# Designing a minibinder against a helix, strand and loop surface of Hfq

This site on the bacterial RNA-binding protein Hfq posed a problem of mixed chemistry. Aromatic and aliphatic side chains lay among polar residues and exposed backbone, so a binder had to cover greasy surface without leaving polar groups buried and unpaired.

Target sequence: MPFKLQETFLNTARKQRIRVSIYLVNGIRLQGRIRSFDTYTILLDDGRNQTLVFKHAITTIIPSERIEFKFLGGGEEQQGAEAGTQTAEGEIDPNAL

Starting minibinder, 66 residues: SNEDEITIEELKSLSPELREKALKLLKKYSPNYEQDKKILEEAFKEGDISKIAGIIATAEMAKEQQ

The predicted pose of the binder on its target:
Amino acid sequence: MPFKLQETFLNTARKQRIRVSIYLVNGIRLQGRIRSFDTYTILLDDGRNQTLVFKHAITTIIPSERIEFKFLGGGEEQQGAEAGTQTAEGEIDPNAL
Amino acid sequence: SNEDEITIEELKSLSPELREKALKLLKKYSPNYEQDKKILEEAFKEGDISKIAGIIATAEMAKEQQ
């Protein structure tokens, strides 16, 4: 239950395919879409490469587009989004990384 | 139940208390507070809830990693 806004933000950005900029503590800036995430990591995809980013290395995440907040607060699992198929874009299993 | 906790409802409604809670969270946990404060305040002026959410979510990540 703590950190619920973080989970909602990451899930919403992932589901809506929002491009984000991730600024790292070492001064590097990454850009792409969130493919998946778990407690410690975010998988970022820029169309060419997938980068696994550790949350402890992040200073700021800035969305490059506006997120549609009409879905915020209701999407804990989002299985009702027509898909029914979880294997490609489902919840991150920590063991599956 | 925690006065420092920012809820989804506060973000969606852009509640009057949100600004103070967000700044308090950034001051405690943001590794780059002055820059994040500037961006946050500009996002409030623009009503850019997406940027506000991103900045708050990142501060929560920093809190979790402590």

All structures and outcomes below were predicted by a model rather than measured, and real binding may differ. Each variant was made from, and compared with, the baseline, meaning the best design up to that point. Mutations always refer to the binder, and target residues are labelled Hfq.

## The contact face of binder helix 4

The predicted affinity of M61F+Q65L was far lower than that of the baseline, initially the starting design. M61 had rested against Hfq Q6, L10, K55 and I61, and phenylalanine added Hfq I42 and I58. L65 kept glutamine's contact with Hfq H56 but lost Hfq K55. The ring's wider reach brought no net benefit, and the contacts did not explain so large a drop.

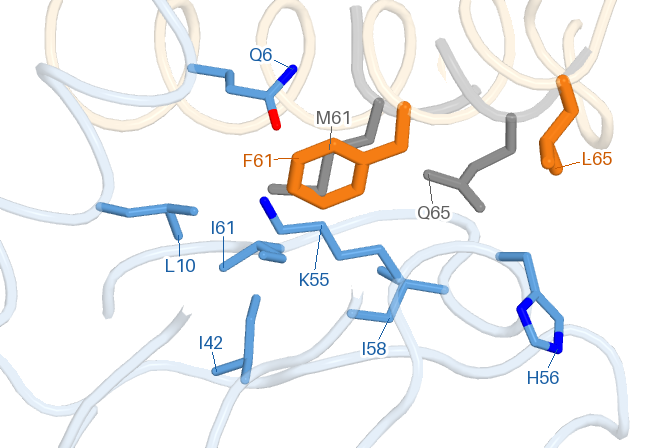
M61F+Q65L near Hfq Q6, L10, I42, K55 and H56, with old side chains in gray, new ones in orange and target residues in blue. Each close-up shows one of several predicted models, with close polar atoms joined by dashes; the text follows the consensus of the predictions, so the two can differ.

For the modelled complex, G54F+K63M was a strongly affinity-reducing change. G54 had only grazed Hfq F9, I61 and P63, while K63 had no regular partner. The variant could not be placed reliably on the target. A phenyl ring may not have fitted where glycine sat, although neither mutation was tested alone.

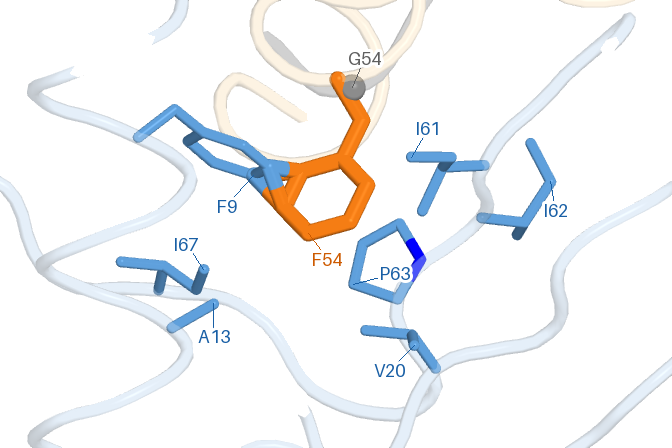
G54F among Hfq F9, I61, I62 and P63.

The computed change in binding for E64H+Q65L was a decrease. E64 had formed a hydrogen bond to Hfq Q6, whereas histidine made no lasting contact. L65 retained Hfq K55 and H56 and added Hfq Y40, while M61 lost Hfq L10. The added nonpolar contact apparently did not repay the loss of the polar one.

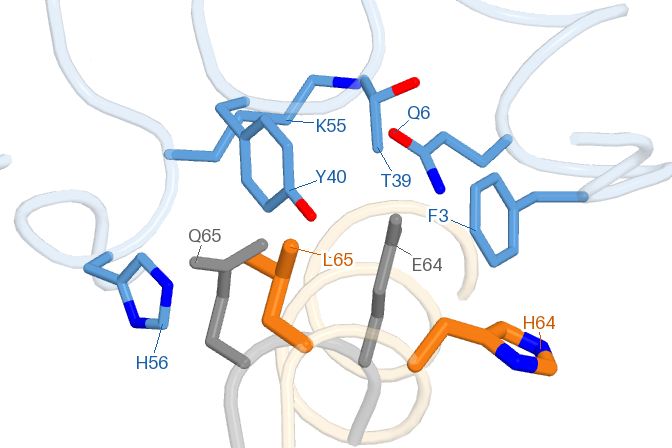
E64H+Q65L with Hfq Q6, Y40, K55 and H56.

By the model's reckoning, S50I+I56V was a much weaker binder than the baseline. S50 had both touched Hfq I67 and hydrogen-bonded to its backbone. Isoleucine spread across Hfq P63, I67, F69 and L72 but had no hydroxyl for that bond. V56 preserved the contact with Hfq L5. Although new hydrogen bonds formed elsewhere, A53 lost Hfq F9 and F69, and Q65 lost Hfq K55, suggesting that helix 4 sat differently.

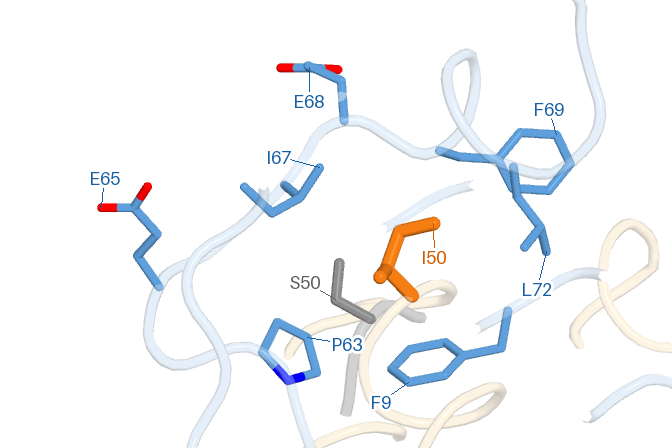
S50I beside Hfq P63, I67, F69 and L72.

## Polar contacts at Hfq Q6 and T60

D36H+T58L+E64K appeared to have far lower affinity than the baseline in the prediction. All three original residues had made hydrogen bonds: D36, in helix 3, to Hfq T60, T58 to the backbone of Hfq I61, and E64 to Hfq Q6. No dependable complex emerged. Leucine may have crowded the target strand, but the three effects could not be separated.

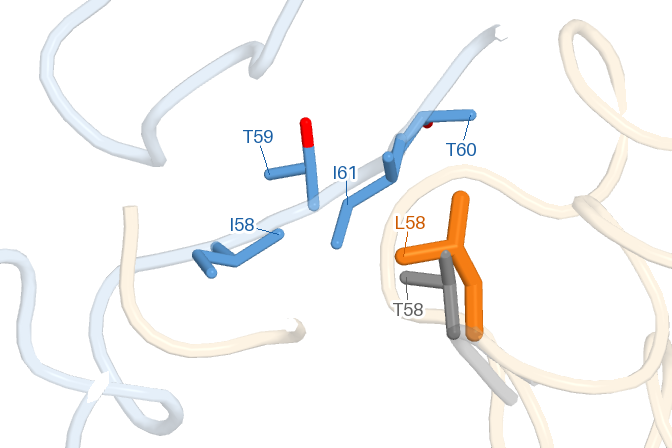
T58L laid onto the earlier design's pose, beside Hfq I58, T59, T60 and I61.

In the computed complex, D36G+E60D+E64M was affinity-reducing. G36 and M64 only brushed Hfq T60 and Q6, respectively, where their predecessors had formed hydrogen bonds. E60 had bonded to the backbone of Hfq Q6, and the shorter D60 still bonded to that residue. I39 gained a contact with Hfq I62, which seemingly did not offset the losses.

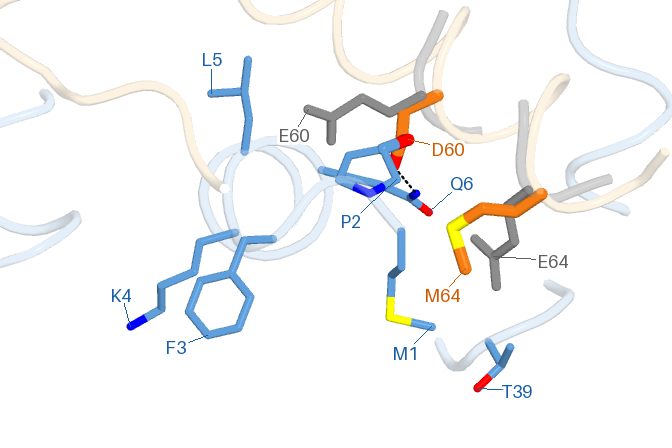
E60D+E64M near Hfq F3, K4, L5 and Q6.

Predicted binding for E5V+E60Y showed a large decrease. E5, in a binder loop, had no consistent contact with the target, while E60 had bonded to the Hfq Q6 backbone. Both mutations removed a negative charge, but the variant's position on Hfq was too uncertain to show which mattered.

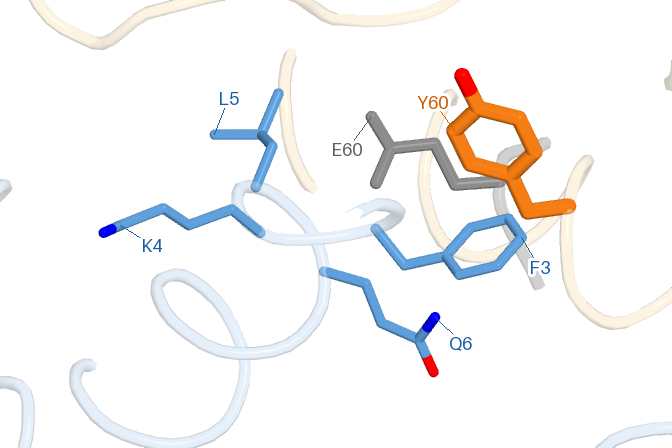
E60Y superimposed on the earlier design's pose, with Hfq F3, K4, L5 and Q6.

The model judged S50Y+E60M a far weaker binder than the baseline. The mutations replaced two side chains that had tied helix 4 to the target backbone, at Hfq I67 and Q6, and no reliable arrangement was found. Tyrosine has a hydroxyl, but probably carried it too far from the helix to stand in for serine.

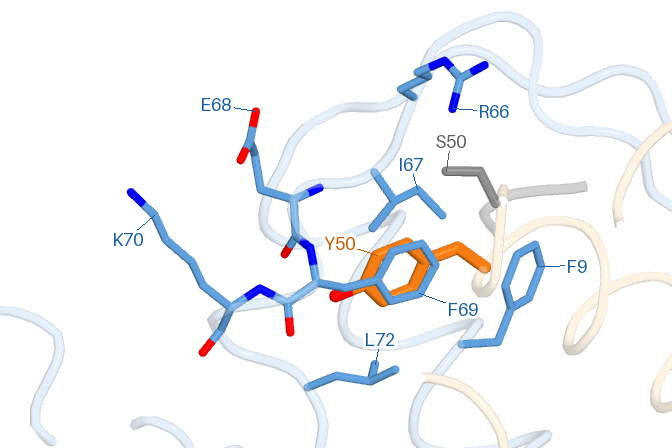
S50Y laid onto the earlier design's pose, near Hfq R66, I67 and F69.

Compared with the baseline, D36S+E64F had lower expected affinity. S36 hardly reached Hfq T60, to which aspartate had bonded. F64 exchanged the hydrogen bond to Hfq Q6 for packing against Hfq F3, and T58 gained Hfq I58. The result again suggested that position 64 was better served by a carboxylate that could accept a bond from glutamine.

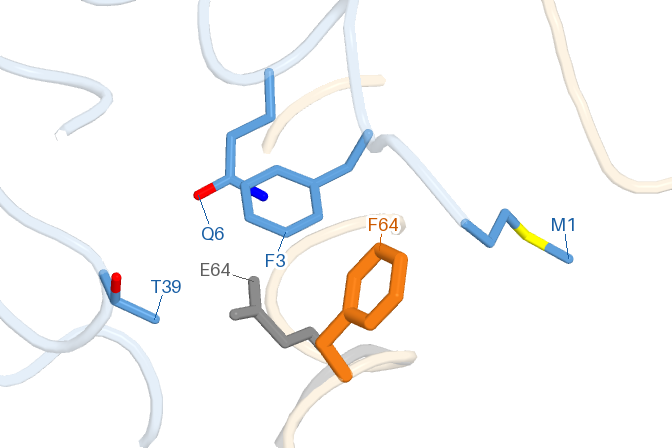
E64F with Hfq M1, F3, Q6 and T39.

## The Hfq loop around I67 and F69

For the binder on its target, G47H+S50R was predicted to be a sharply affinity-reducing change. G47, in the loop before helix 4, had made no persistent contact, whereas S50 had lain close against Hfq I67. A long, charged arginine plausibly did not suit that close approach, though the variant gave no trustworthy structure to confirm this.

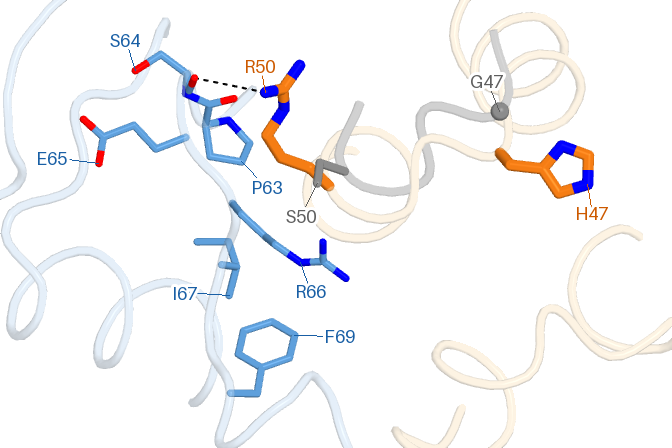
G47H+S50R near Hfq E65, R66, I67 and F69.

The modelled effect of S50N+T58I on binding was a steep decrease. Both original hydroxyls had bonded to target backbone, at Hfq I67 and I61, and the new contacts could not be established. Asparagine is polar, so polarity alone may not have been enough at position 50, but the bulkier I58 could equally have been responsible.

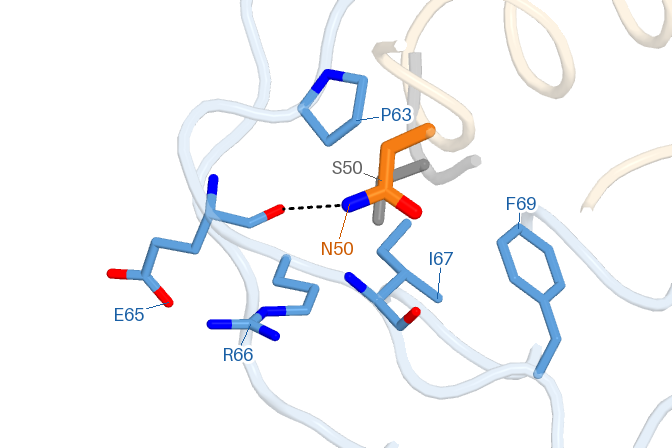
S50N beside Hfq P63, R66, I67 and F69.

According to the model, L11G+M61P bound much more weakly than the baseline. Glycine removed a helix 1 side chain that had leaned on Hfq F69, and proline replaced the methionine lodged among Hfq Q6, L10, K55 and I61. Both new residues tend to destabilize helices, which may explain why no well-defined complex resulted.

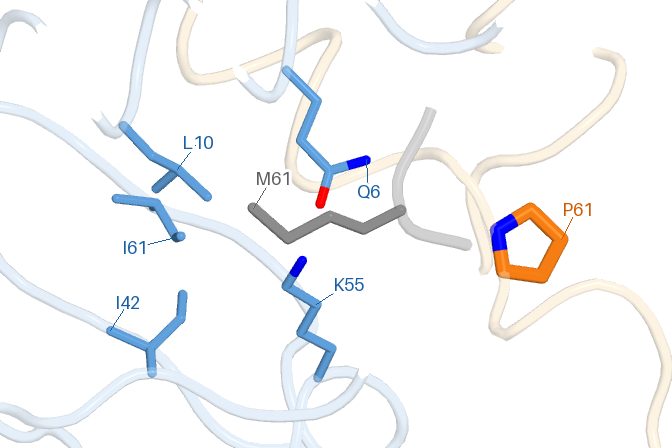
M61P superimposed on the earlier design's pose, among Hfq Q6, L10, I42, K55 and I61.

The predicted affinity of K12M+I55V was higher than that of the baseline. K12, in helix 1, had only skimmed Hfq F69, whereas methionine settled against Hfq F69 and F71. In helix 4, the smaller V55 loosened the contact that isoleucine had made with Hfq I62. A flexible, uncharged side chain suits aromatic neighbours, making M12 the likelier contributor, though it was not isolated. Both mutations entered the baseline.

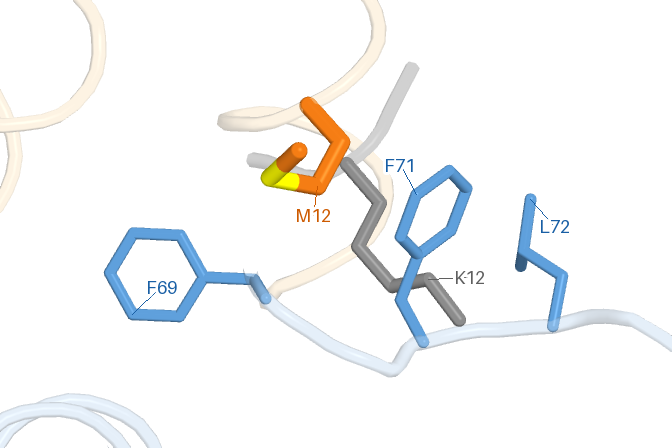
K12M with Hfq F69, F71 and L72.

In the modelled complex, M12K+E60Q was an affinity-reducing change. The restored lysine touched Hfq F69 and bonded to its backbone but lost Hfq F71. Q60 kept the bond to the Hfq Q6 backbone, and E64 gained a salt bridge to Hfq K4, among other shifts. A decline despite added polar contacts was consistent with a preference for methionine at position 12, although E60Q may have contributed. The baseline kept M12 and E60.

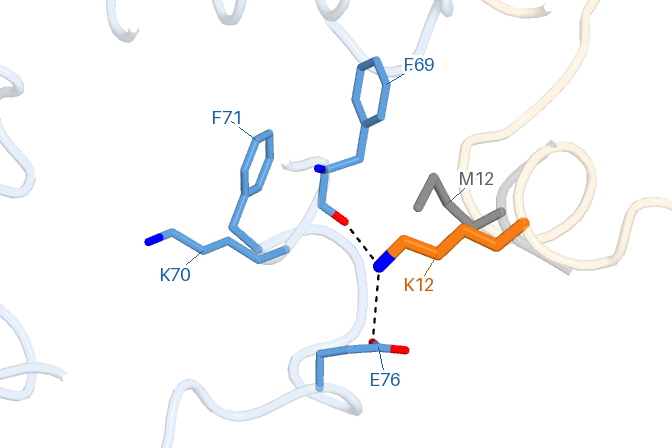
M12K beside Hfq F69, K70 and F71.

## The N-terminal helix of Hfq and the neighbouring strand

The computed change in binding for I8L+T58A was an increase. In helix 1, I8 had contacted Hfq F69 and F71, while leucine spanned Hfq L5, T8 and F69. A58 stayed against Hfq T60 but gave up the bond to the Hfq I61 backbone. D36 also lost its bond to Hfq T60, and P31 gained Hfq V25. Those two bonds were therefore dispensable here, perhaps because a small, helix-favoring alanine fitted the strand well. Both mutations were carried forward.

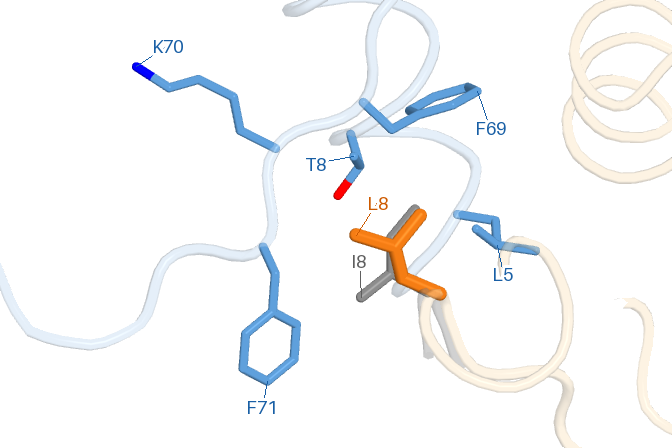
I8L among Hfq L5, T8, F69 and F71.

By the model's reckoning, E60Y+M61I+E64D was a stronger binder than the baseline. Y60 lay against Hfq Q6, without glutamate's backbone bond or its contact with Hfq F3. I61 kept Hfq Q6 and K55 but shed Hfq L10, I42 and I61, and D64 preserved the hydrogen bond to Hfq Q6. Elsewhere, L8 traded Hfq T8 for Hfq F3, and I49 lost Hfq F69. These contacts did not readily explain the gain, but E60Y, earlier part of a much poorer variant, was tolerated in this setting. All three mutations were retained.

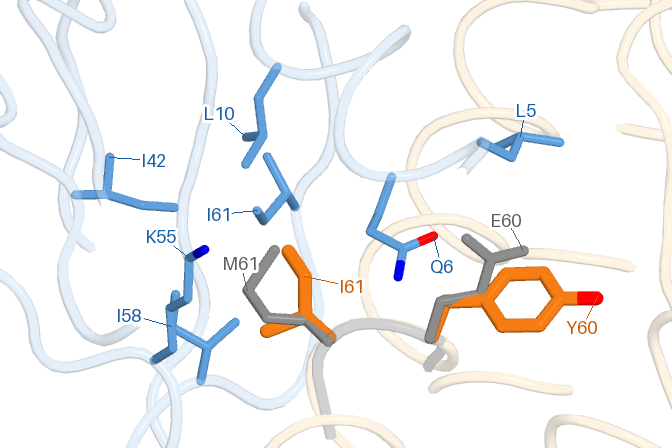
E60Y+M61I with Hfq L5, Q6, L10 and K55.

## The interface as a whole

The best design combined K12M+I55V, I8L+T58A and E60Y+M61I+E64D. It was predicted to bind far better than the starting design, with a confidently modelled interface.

Final sequence: SNEDEITLEELMSLSPELREKALKLLKKYSPNYEQDKKILEEAFKEGDISKIAGVIAAAYIAKDQQ

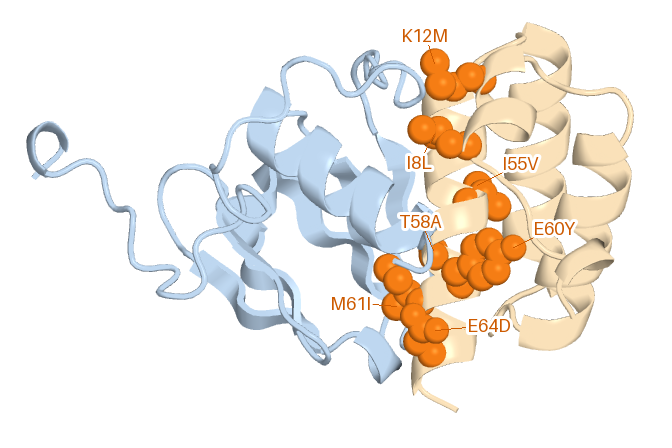
The final complex, with Hfq in pale blue, the binder in pale orange and side chains that differ from the start as orange spheres.

The predictions favored an interface carried by helix 4, with small side chains where it approached the target closely: S50 bonding to the Hfq I67 backbone, A53 and A57 against Hfq F9, and A58 against Hfq T60. Around Hfq Q6, they favored aromatic Y60, aliphatic I61 and a hydrogen-bonding carboxylate at position 64 in combination, with polar Q65 beside Hfq K55 and H56. From helix 1, nonpolar L8 and M12 covered Hfq F69.

The predictions disfavored variants with larger side chains at positions 50, 54 or 58, no acid at 64, leucine at 65, or phenylalanine or proline at 61. Because mutations always came in groups, each of these preferences remained an inference. Overall, the model appeared to favor a close fit and a few well-placed hydrogen bonds over simply adding bulk or contacts.